# Minibinder design against a Phyllobacteriaceae VOC family protein

The target was a VOC family protein from Phyllobacteriaceae, possibly a single domain of it.

Target sequence: MIRKIGFVGIRTGHLDEMAAIFRDCLGASLQGSTETSVSFAASDGTAVEIYRESDEFHRFFDTGPVVGFEVEDFNACREALLEKGVEFLTEVQQNDRNAWQHFRLPDGTVAEIIGPRKSSIRAD

The site ran across the target's β-strands, from Ser29–Ser33 past Ala41 to Arg3, Lys4 and Glu70, and on to Trp100 and the loop around Arg97. The binder was a helical protein of 94 residues.

Starting design: GLTIDEQIQKLFQYIQQRDADKALEQLLKILKKNKKFTREQVEMLGGMIKVIRNQVDFEADQPEGEEDEKEIKKAEKEFEKIVKEVEEEEEEEQ

Folding the sequences together gives this model.
């Protein structure tokens, strides 16, 4: 079950111009930056992250804005996506509480699921 | 010791890693150890607190959820005091 949209990621050749729109016109709060990215927070805490084309990790962000879906059970959602034959774009990333993985929707759009590994299923 | 800006950058890194425990610990440390913040620092911390609140709410069902809720409430309360102090100082200077 999707609990909420957790973030939106945007890869662009126009980072400075995009950041100015979010900061100056849309009133988003700067969270931080790296050499290749800028991150903003919306008033409800949703993150909007903007990446330069030089950001190597996000090279596959090639279909416009990438939506991160926060799900109740990562393992269950991942198994359902595997059964549908979905193309995963990364290995499973994780910390001690959550996992996340990027994939393509049927039209090729890039998306992500993020969530705890609550399922007892040992399919991985 | 780290400057306030360096402490905030470290907090940002924990948020990007989705590490709620370390993010909450670092956030409370920043708010406890520092007395004065610039307006820019207050704006950044405000945004970060909203993102951390979302992560705590998302993870509320995990074993750590009750303690995380206590910690984020404490941080929110301390942050509200800091925002009021900054606003009062700006009014007095005008």

All structures and binding effects here were computational predictions, with no experimental measurements behind them. Each step applied swaps to the template, meaning the best design so far. Swaps always name binder residues.

## Step 1: Arg18Tyr + Asn54Asp + Phe58Leu + Glu59Ala

Relative to the starting design, these swaps were predicted to be about neutral for binding. Tyr18 and Ala59 gave up salt bridges to target Glu70 and Arg97, respectively. Asp54 paired with target Arg3 and Lys4 but sat near the like-charged Glu70, while Leu58 kept much of the phenylalanine's packing. Gains and losses may have cancelled, and the template stayed.

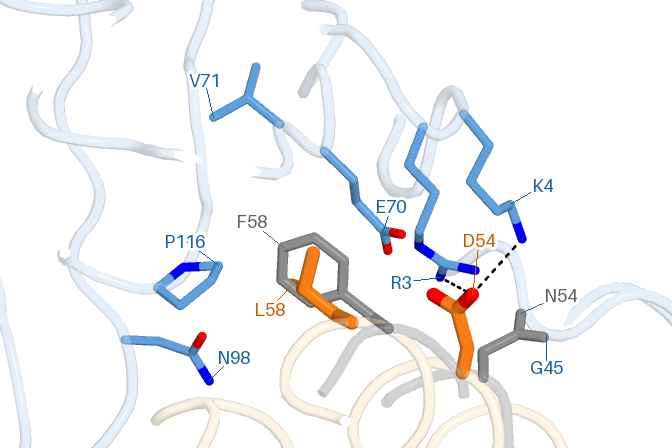
Phe58Leu and Asn54Asp with target Arg3, Lys4 and Glu70, showing old side chains in gray, new ones in orange and target residues in blue. Each close-up shows one of several predicted models, with close polar atoms joined by dashes; the description keeps to bonds found in a majority of the models.

## Step 2: Gly47Ala

Gly47Ala was flagged in the models as probably much tighter than the template. In binder helix 3, glycine had only grazed target Ser29, Gln31 and Ala41. Alanine settled against Ser29 and Gln31, and binder Met44 gained contact with target Leu30. The added methyl plausibly filled a small gap while steadying the helix. This design became the template.

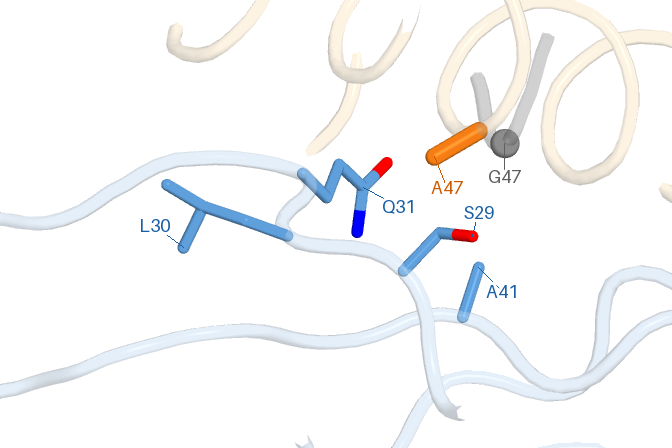
Gly47Ala with target Ser29, Leu30, Gln31 and Ala41.

## Step 3: Phe12Tyr + Ala20Gly + Met44Tyr + Lys50Arg

In our computational screen, this set was predicted to weaken binding greatly, and it was dropped. No reliable bound arrangement emerged, so contacts could not explain the result. In the template, Phe12 had lain across target Gln31–Ser33 and Ser39, Met44 against target Leu30, and Lys50 against target Ser43. Larger side chains might have crowded these spots, or Gly20 might have loosened helix 2.

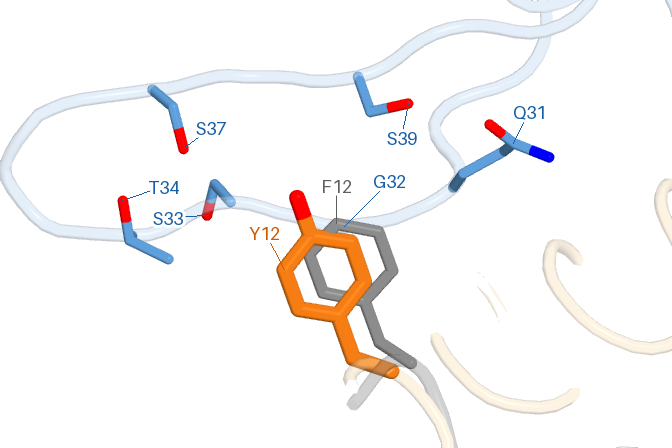
Phe12Tyr with target Gln31, Gly32, Ser33 and Ser39.

## Step 4: Gln16Asn + Val51Tyr

This pair was expected to be highly detrimental to binding relative to the template. Binder Val51 had rested against target Gln31 and Gly45. The tyrosine met target Ala47 instead, and binder Asn54 lost its hydrogen bond to the backbone of target Gly45. Position 16 made little contact before or after, which suggested, without proving, that the ring was too bulky. Neither swap was kept.

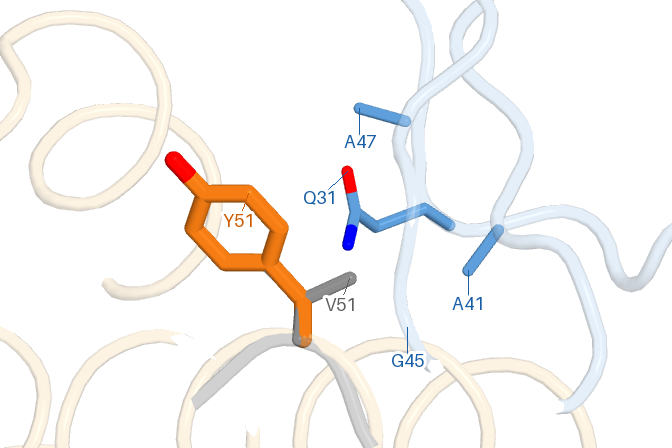
Val51Tyr with target Gln31, Ala41, Gly45 and Ala47.

## Step 5: Glu43Ile + Ala47Asn + Glu59Asp + Gly65Ser

The models flagged these swaps as probably far looser than the template, which was retained. Asn47 added hydrogen bonds to the backbone of target Ser29 and Leu30, though burying an amide where a methyl fitted can be costly. The shorter Asp59 lost the salt bridge to target Arg97, and binder Arg18 lost its pairing with target Glu112. Ile43 and Ser65 offered little or no contact.

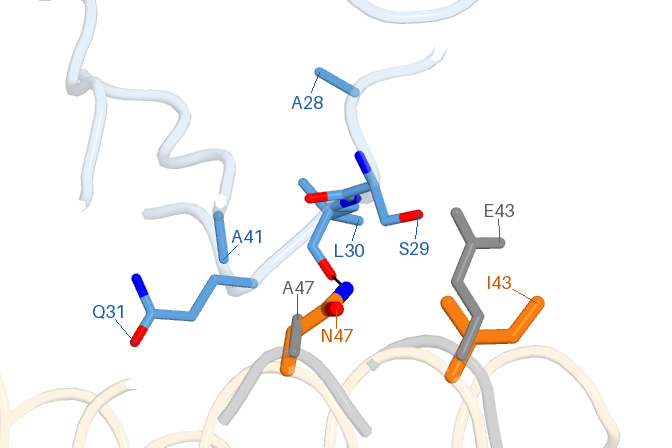
Ala47Asn and Glu43Ile with target Ser29, Leu30, Gln31 and Ala41.

## Step 6: Phe12Met + Asn54Asp

Our screen predicted weaker binding for this pair, so it was set aside. Met12 still touched target Gly32 and Ser33 but lost Gln31 and Ser39, suggesting that a flat ring covered this strand better. Asp54 formed a salt bridge with target Lys4, but gave up hydrogen bonds to the backbone of Asp44 and Gly45 and again sat near the acidic Glu70. Either swap could have contributed.

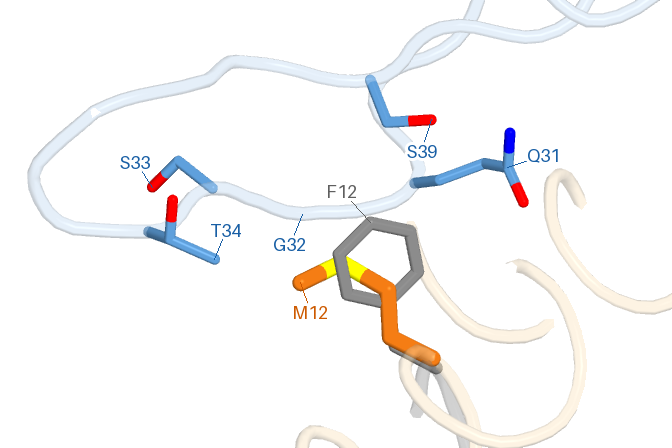
Phe12Met with target Gln31, Gly32, Ser33 and Ser39.

## Step 7: Gln16Arg + Gln17Asn + Met48Asn

Relative to the template, these swaps were computed to be beneficial for binding. At the end of helix 1, Arg16 formed a salt bridge with target Glu49, which glutamine had hardly reached. Asn17 preserved a backbone hydrogen bond to target Asn95. Where Met48 had simply leaned on target Gln31, Asn48 hydrogen-bonded to its side chain and backbone. These polar matches probably helped, and all three swaps entered the template.

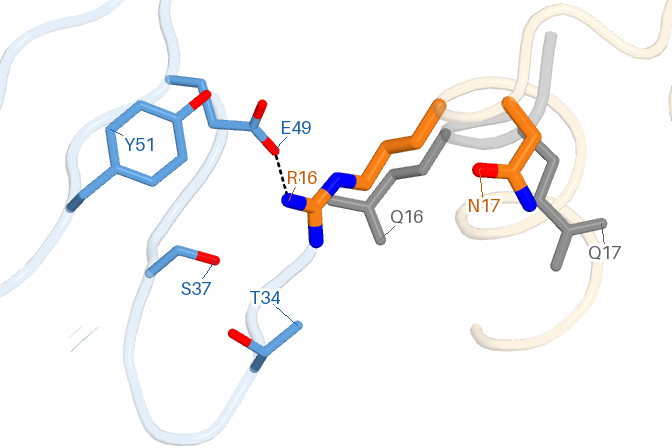
Gln16Arg and Gln17Asn with target Thr34, Ser37, Glu49 and Tyr51.

## Step 8: Ala47Val + Asn54Ala + Phe58Ile + Glu64Val

This set was flagged computationally as probably looser than the template and was not adopted. Ala54 could not make the asparagine's hydrogen bonds to target Lys4 and Gly45. Ile58 gained a backbone hydrogen bond to target Arg3 but lost the ring's packing with Val71, Gly115 and Pro116. Val47 added contact with target Leu30, and Val64 stayed against target Arg97. The losses at 54 and 58 seemed the likeliest causes.

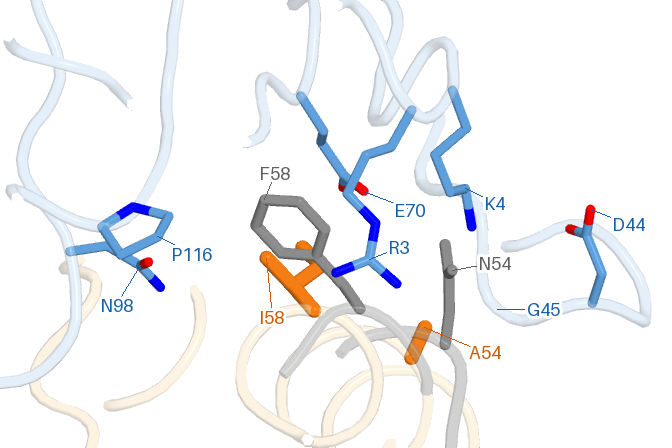
Phe58Ile and Asn54Ala with target Arg3, Lys4, Gly45, Glu70 and Pro116.

## Step 9: Arg18Gln + Glu43Lys

In the screen, this pair was predicted to weaken binding. Gln18, in the loop after helix 1, still lay against target Trp100 and Ile114, but being neutral it lost the salt bridge to Glu70. Binder Phe58 also slipped from target Val71 and Pro116. Position 43 remained marginal, so the missing charge at 18 was a plausible cause. The template was unchanged.

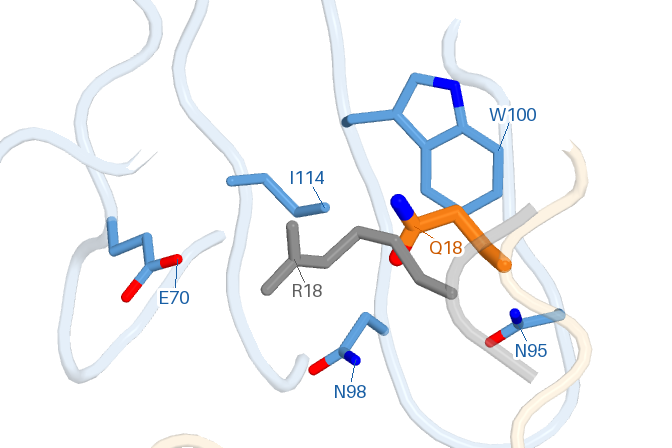
Arg18Gln with target Glu70, Asn95, Trp100 and Ile114.

## Step 10: Asn17Pro + Met44Arg + Asn48Leu + Glu78Lys

These swaps were expected to be detrimental to binding compared with the template, and were discarded. Leu48 kept touching target Gln31 but lacked the asparagine's hydrogen bonds. Arg44 moved off target Leu30 and bonded to the Gln31 backbone, which apparently did not compensate. Pro17 retained the backbone bond to target Asn95, while position 78 stayed out of the interface.

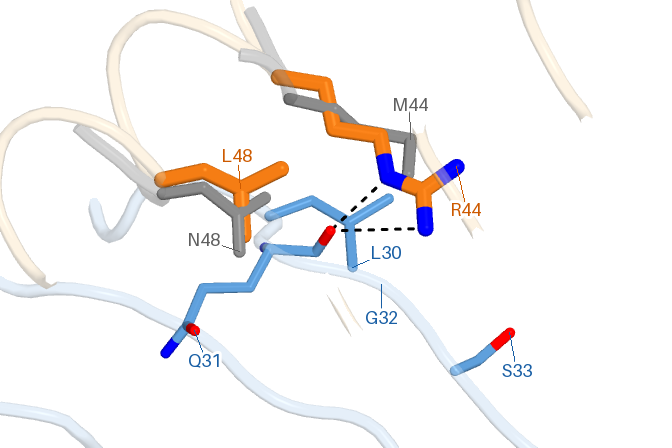
Met44Arg and Asn48Leu with target Leu30, Gln31, Gly32 and Ser33.

## Step 11: Val51Ile + Phe58Leu + Glu59Asn + Gln62Leu

The models flagged this combination as probably tighter than the template. Ile51 reached target Ala41 and Ala47, where valine had been making only light contact. Leu62 nestled against target Arg97 and Pro116, which glutamine had left largely untouched. Leu58 held target Arg3, Glu70 and Pro116, and Asn59 kept the hydrogen bond to target Asn98 without the Arg97 salt bridge. Better nonpolar filling may explain the gain, and the set was carried forward.

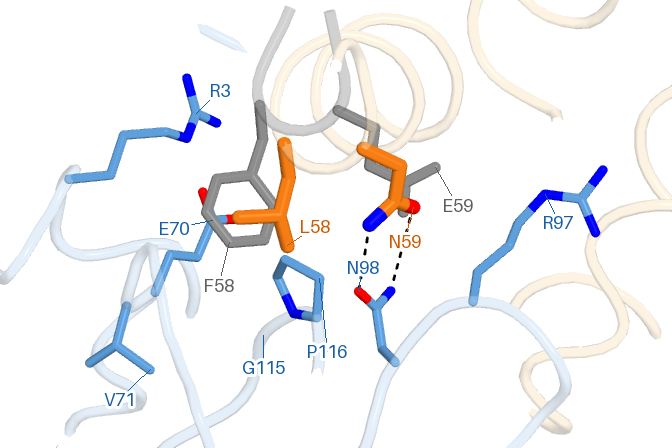
Phe58Leu and Glu59Asn with target Arg3, Glu70, Arg97, Asn98 and Pro116.

## Step 12: Asn59Thr

Our screen predicted that Asn59Thr would leave binding essentially unchanged. Threonine traded the hydrogen bond with target Asn98 for packing against target Arg97. That bond therefore appeared replaceable, although the template kept Asn59.

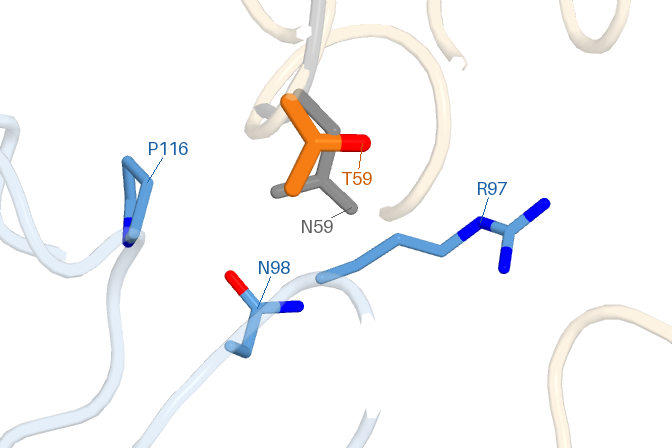
Asn59Thr with target Arg97, Asn98 and Pro116.

## Step 13: Ile51Leu

Relative to the template, Ile51Leu was modelled as roughly neutral for binding. Leucine maintained contact with target Ala41 and Ala47 and also reached Gln31. This patch seemed to accept either branching pattern in an aliphatic side chain of this size. Ile51 remained.

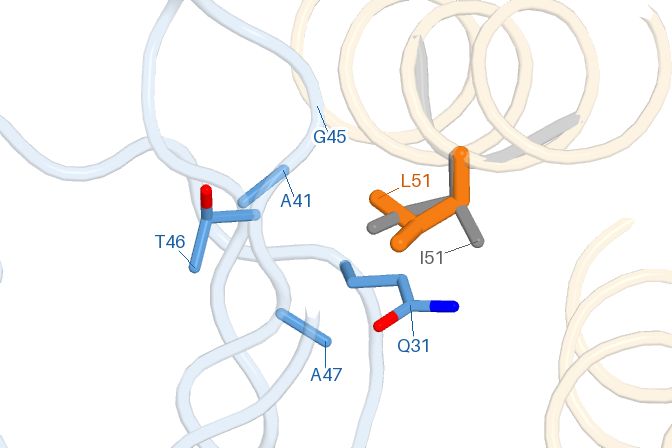
Ile51Leu with target Gln31, Ala41, Gly45 and Ala47.

## Step 14: Arg16His + Leu58Asp

This pair was flagged by prediction as probably much looser than the template and was rejected. Arg16, by then bonded to target Ser37 and Asp55, gave way to a histidine that only brushed the surface. Asp58 gained a salt bridge to target Lys4, but lost the leucine's packing and placed a negative charge beside target Glu70. Binder Arg18 also left target Ile114, and binder Asn54 let go of target Arg3.

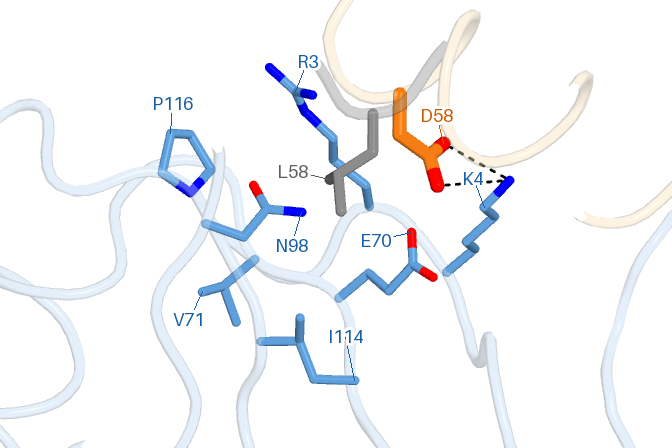
Leu58Asp with target Arg3, Lys4, Glu70 and Pro116.

## Step 15: Ala47Asp + Leu58Ile + Leu62Ile

In the screen, these swaps were predicted to weaken binding severely, and none was kept. The complex could not be modelled with confidence, leaving no new contacts to interpret. Asp47 would have put a charge into the close fit against target Ser29 and Gln31. The β-branched isoleucines might also have fitted poorly where the leucines had met target Pro116.

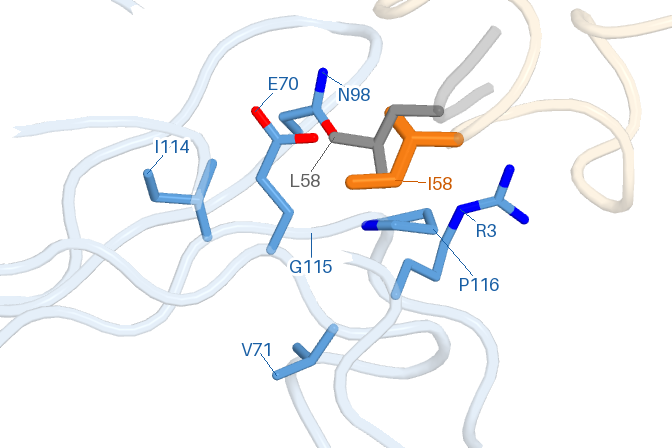
Leu58Ile with target Arg3, Glu70, Gly115 and Pro116.

## Step 16: Arg18Gln + Met44Val

Compared with the template, this pair was expected to be detrimental to binding. Gln18 lost the arginine's salt bridge, now with target Glu112, and its contact with Ile114. Val44 still touched target Leu30. Together with step 9, this pointed toward a preference for arginine over glutamine at 18, though that swap was never tried alone. The template stood.

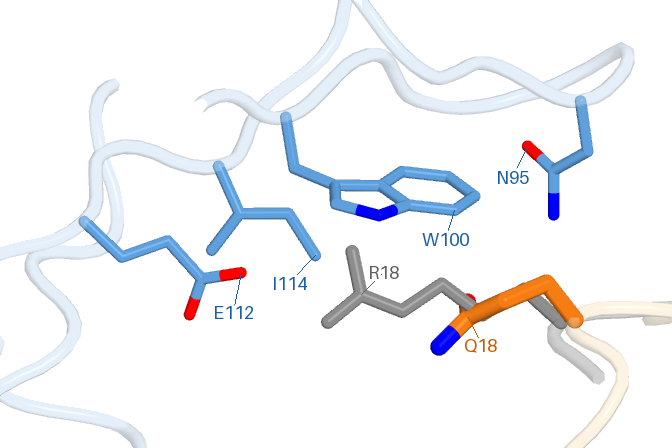
Arg18Gln with target Asn95, Trp100, Glu112 and Ile114.

## Step 17: Asn54Pro + Leu58Ile

The models flagged these swaps as probably far looser than the template, and they were dropped. No dependable binding mode was found. Binder Asn54 had hydrogen-bonded to target Arg3, Lys4 and Glu70; proline would have removed the side-chain bonds and might have kinked helix 3. Ile58 had also featured in the predicted losses of steps 8 and 15, but always with other swaps.

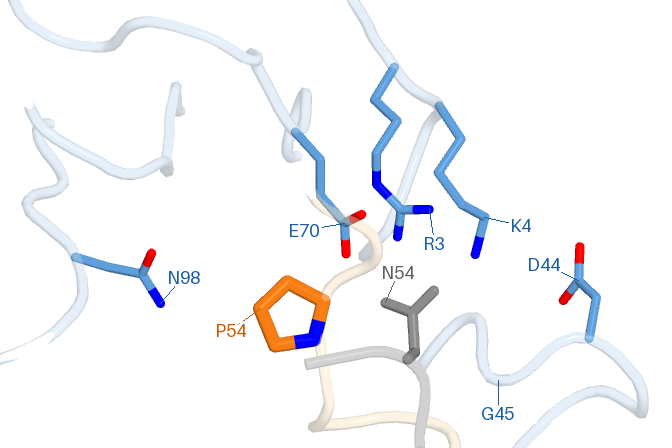
Asn54Pro, laid onto the earlier design's pose, with target Arg3, Lys4, Gly45 and Glu70.

## Step 18: Ile15Val + Ala20Pro

Our screen predicted stronger binding for this pair, and it became the template. The swapped residues' own contacts did not explain why: Val15 still only skimmed target Gln31, and Pro20 met target Arg97 as alanine had. Nearby, binder Asn17 and Arg18 gained backbone hydrogen bonds to target Asn95 and Asn98, respectively, and binder Asp19 came against Asn95. Proline at the start of helix 2 may have shaped the preceding loop.

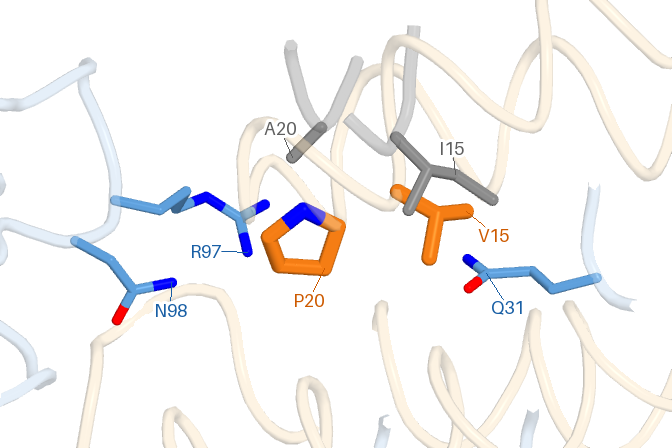
Ala20Pro and Ile15Val with target Gln31, Arg97 and Asn98.

## The final design

The best design overall came from step 18 and combined the swaps of steps 2, 7, 11 and 18. It was predicted to bind far better than the starting design, with a confidently modelled interface.

Final sequence: GLTIDEQIQKLFQYVRNRDPDKALEQLLKILKKNKKFTREQVEMLGANIKIIRNQVDLNADLPEGEEDEKEIKKAEKEFEKIVKEVEEEEEEEQ

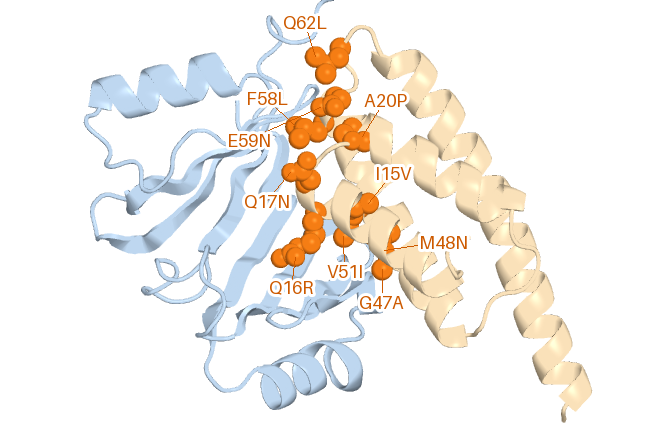
The whole final complex, with the target pale blue, the binder pale orange and side chains that differ from the start as orange spheres.

## What the target wants from a binder

Along the target's Ser29–Ser33 strand, the predictions favored alanine at binder position 47, the only gain traced to a single swap. They also favored Phe12 lying across that strand and Asn48 hydrogen-bonding to target Gln31. Binder position 51 suited isoleucine or leucine over target Ala41 and Ala47.

Around target Arg3, Lys4 and Glu70, the models favored a neutral hydrogen-bonding asparagine at binder 54 and leucine or phenylalanine at 58, with Leu62 reaching target Pro116. Binder Arg16 and Arg18 supplied charge partners for target Glu49 and Glu112, and Arg18 also covered Trp100 and Ile114. Binder Pro20, Asp21 and Asp68 met target Arg97, while position 59 accepted asparagine or threonine.

The predictions argued against side chains larger than alanine at binder 47, tyrosine at 51, proline at 54, aspartate or isoleucine at 58, and glutamine at 18. Each of these cautions came from combined swaps and was correspondingly tentative.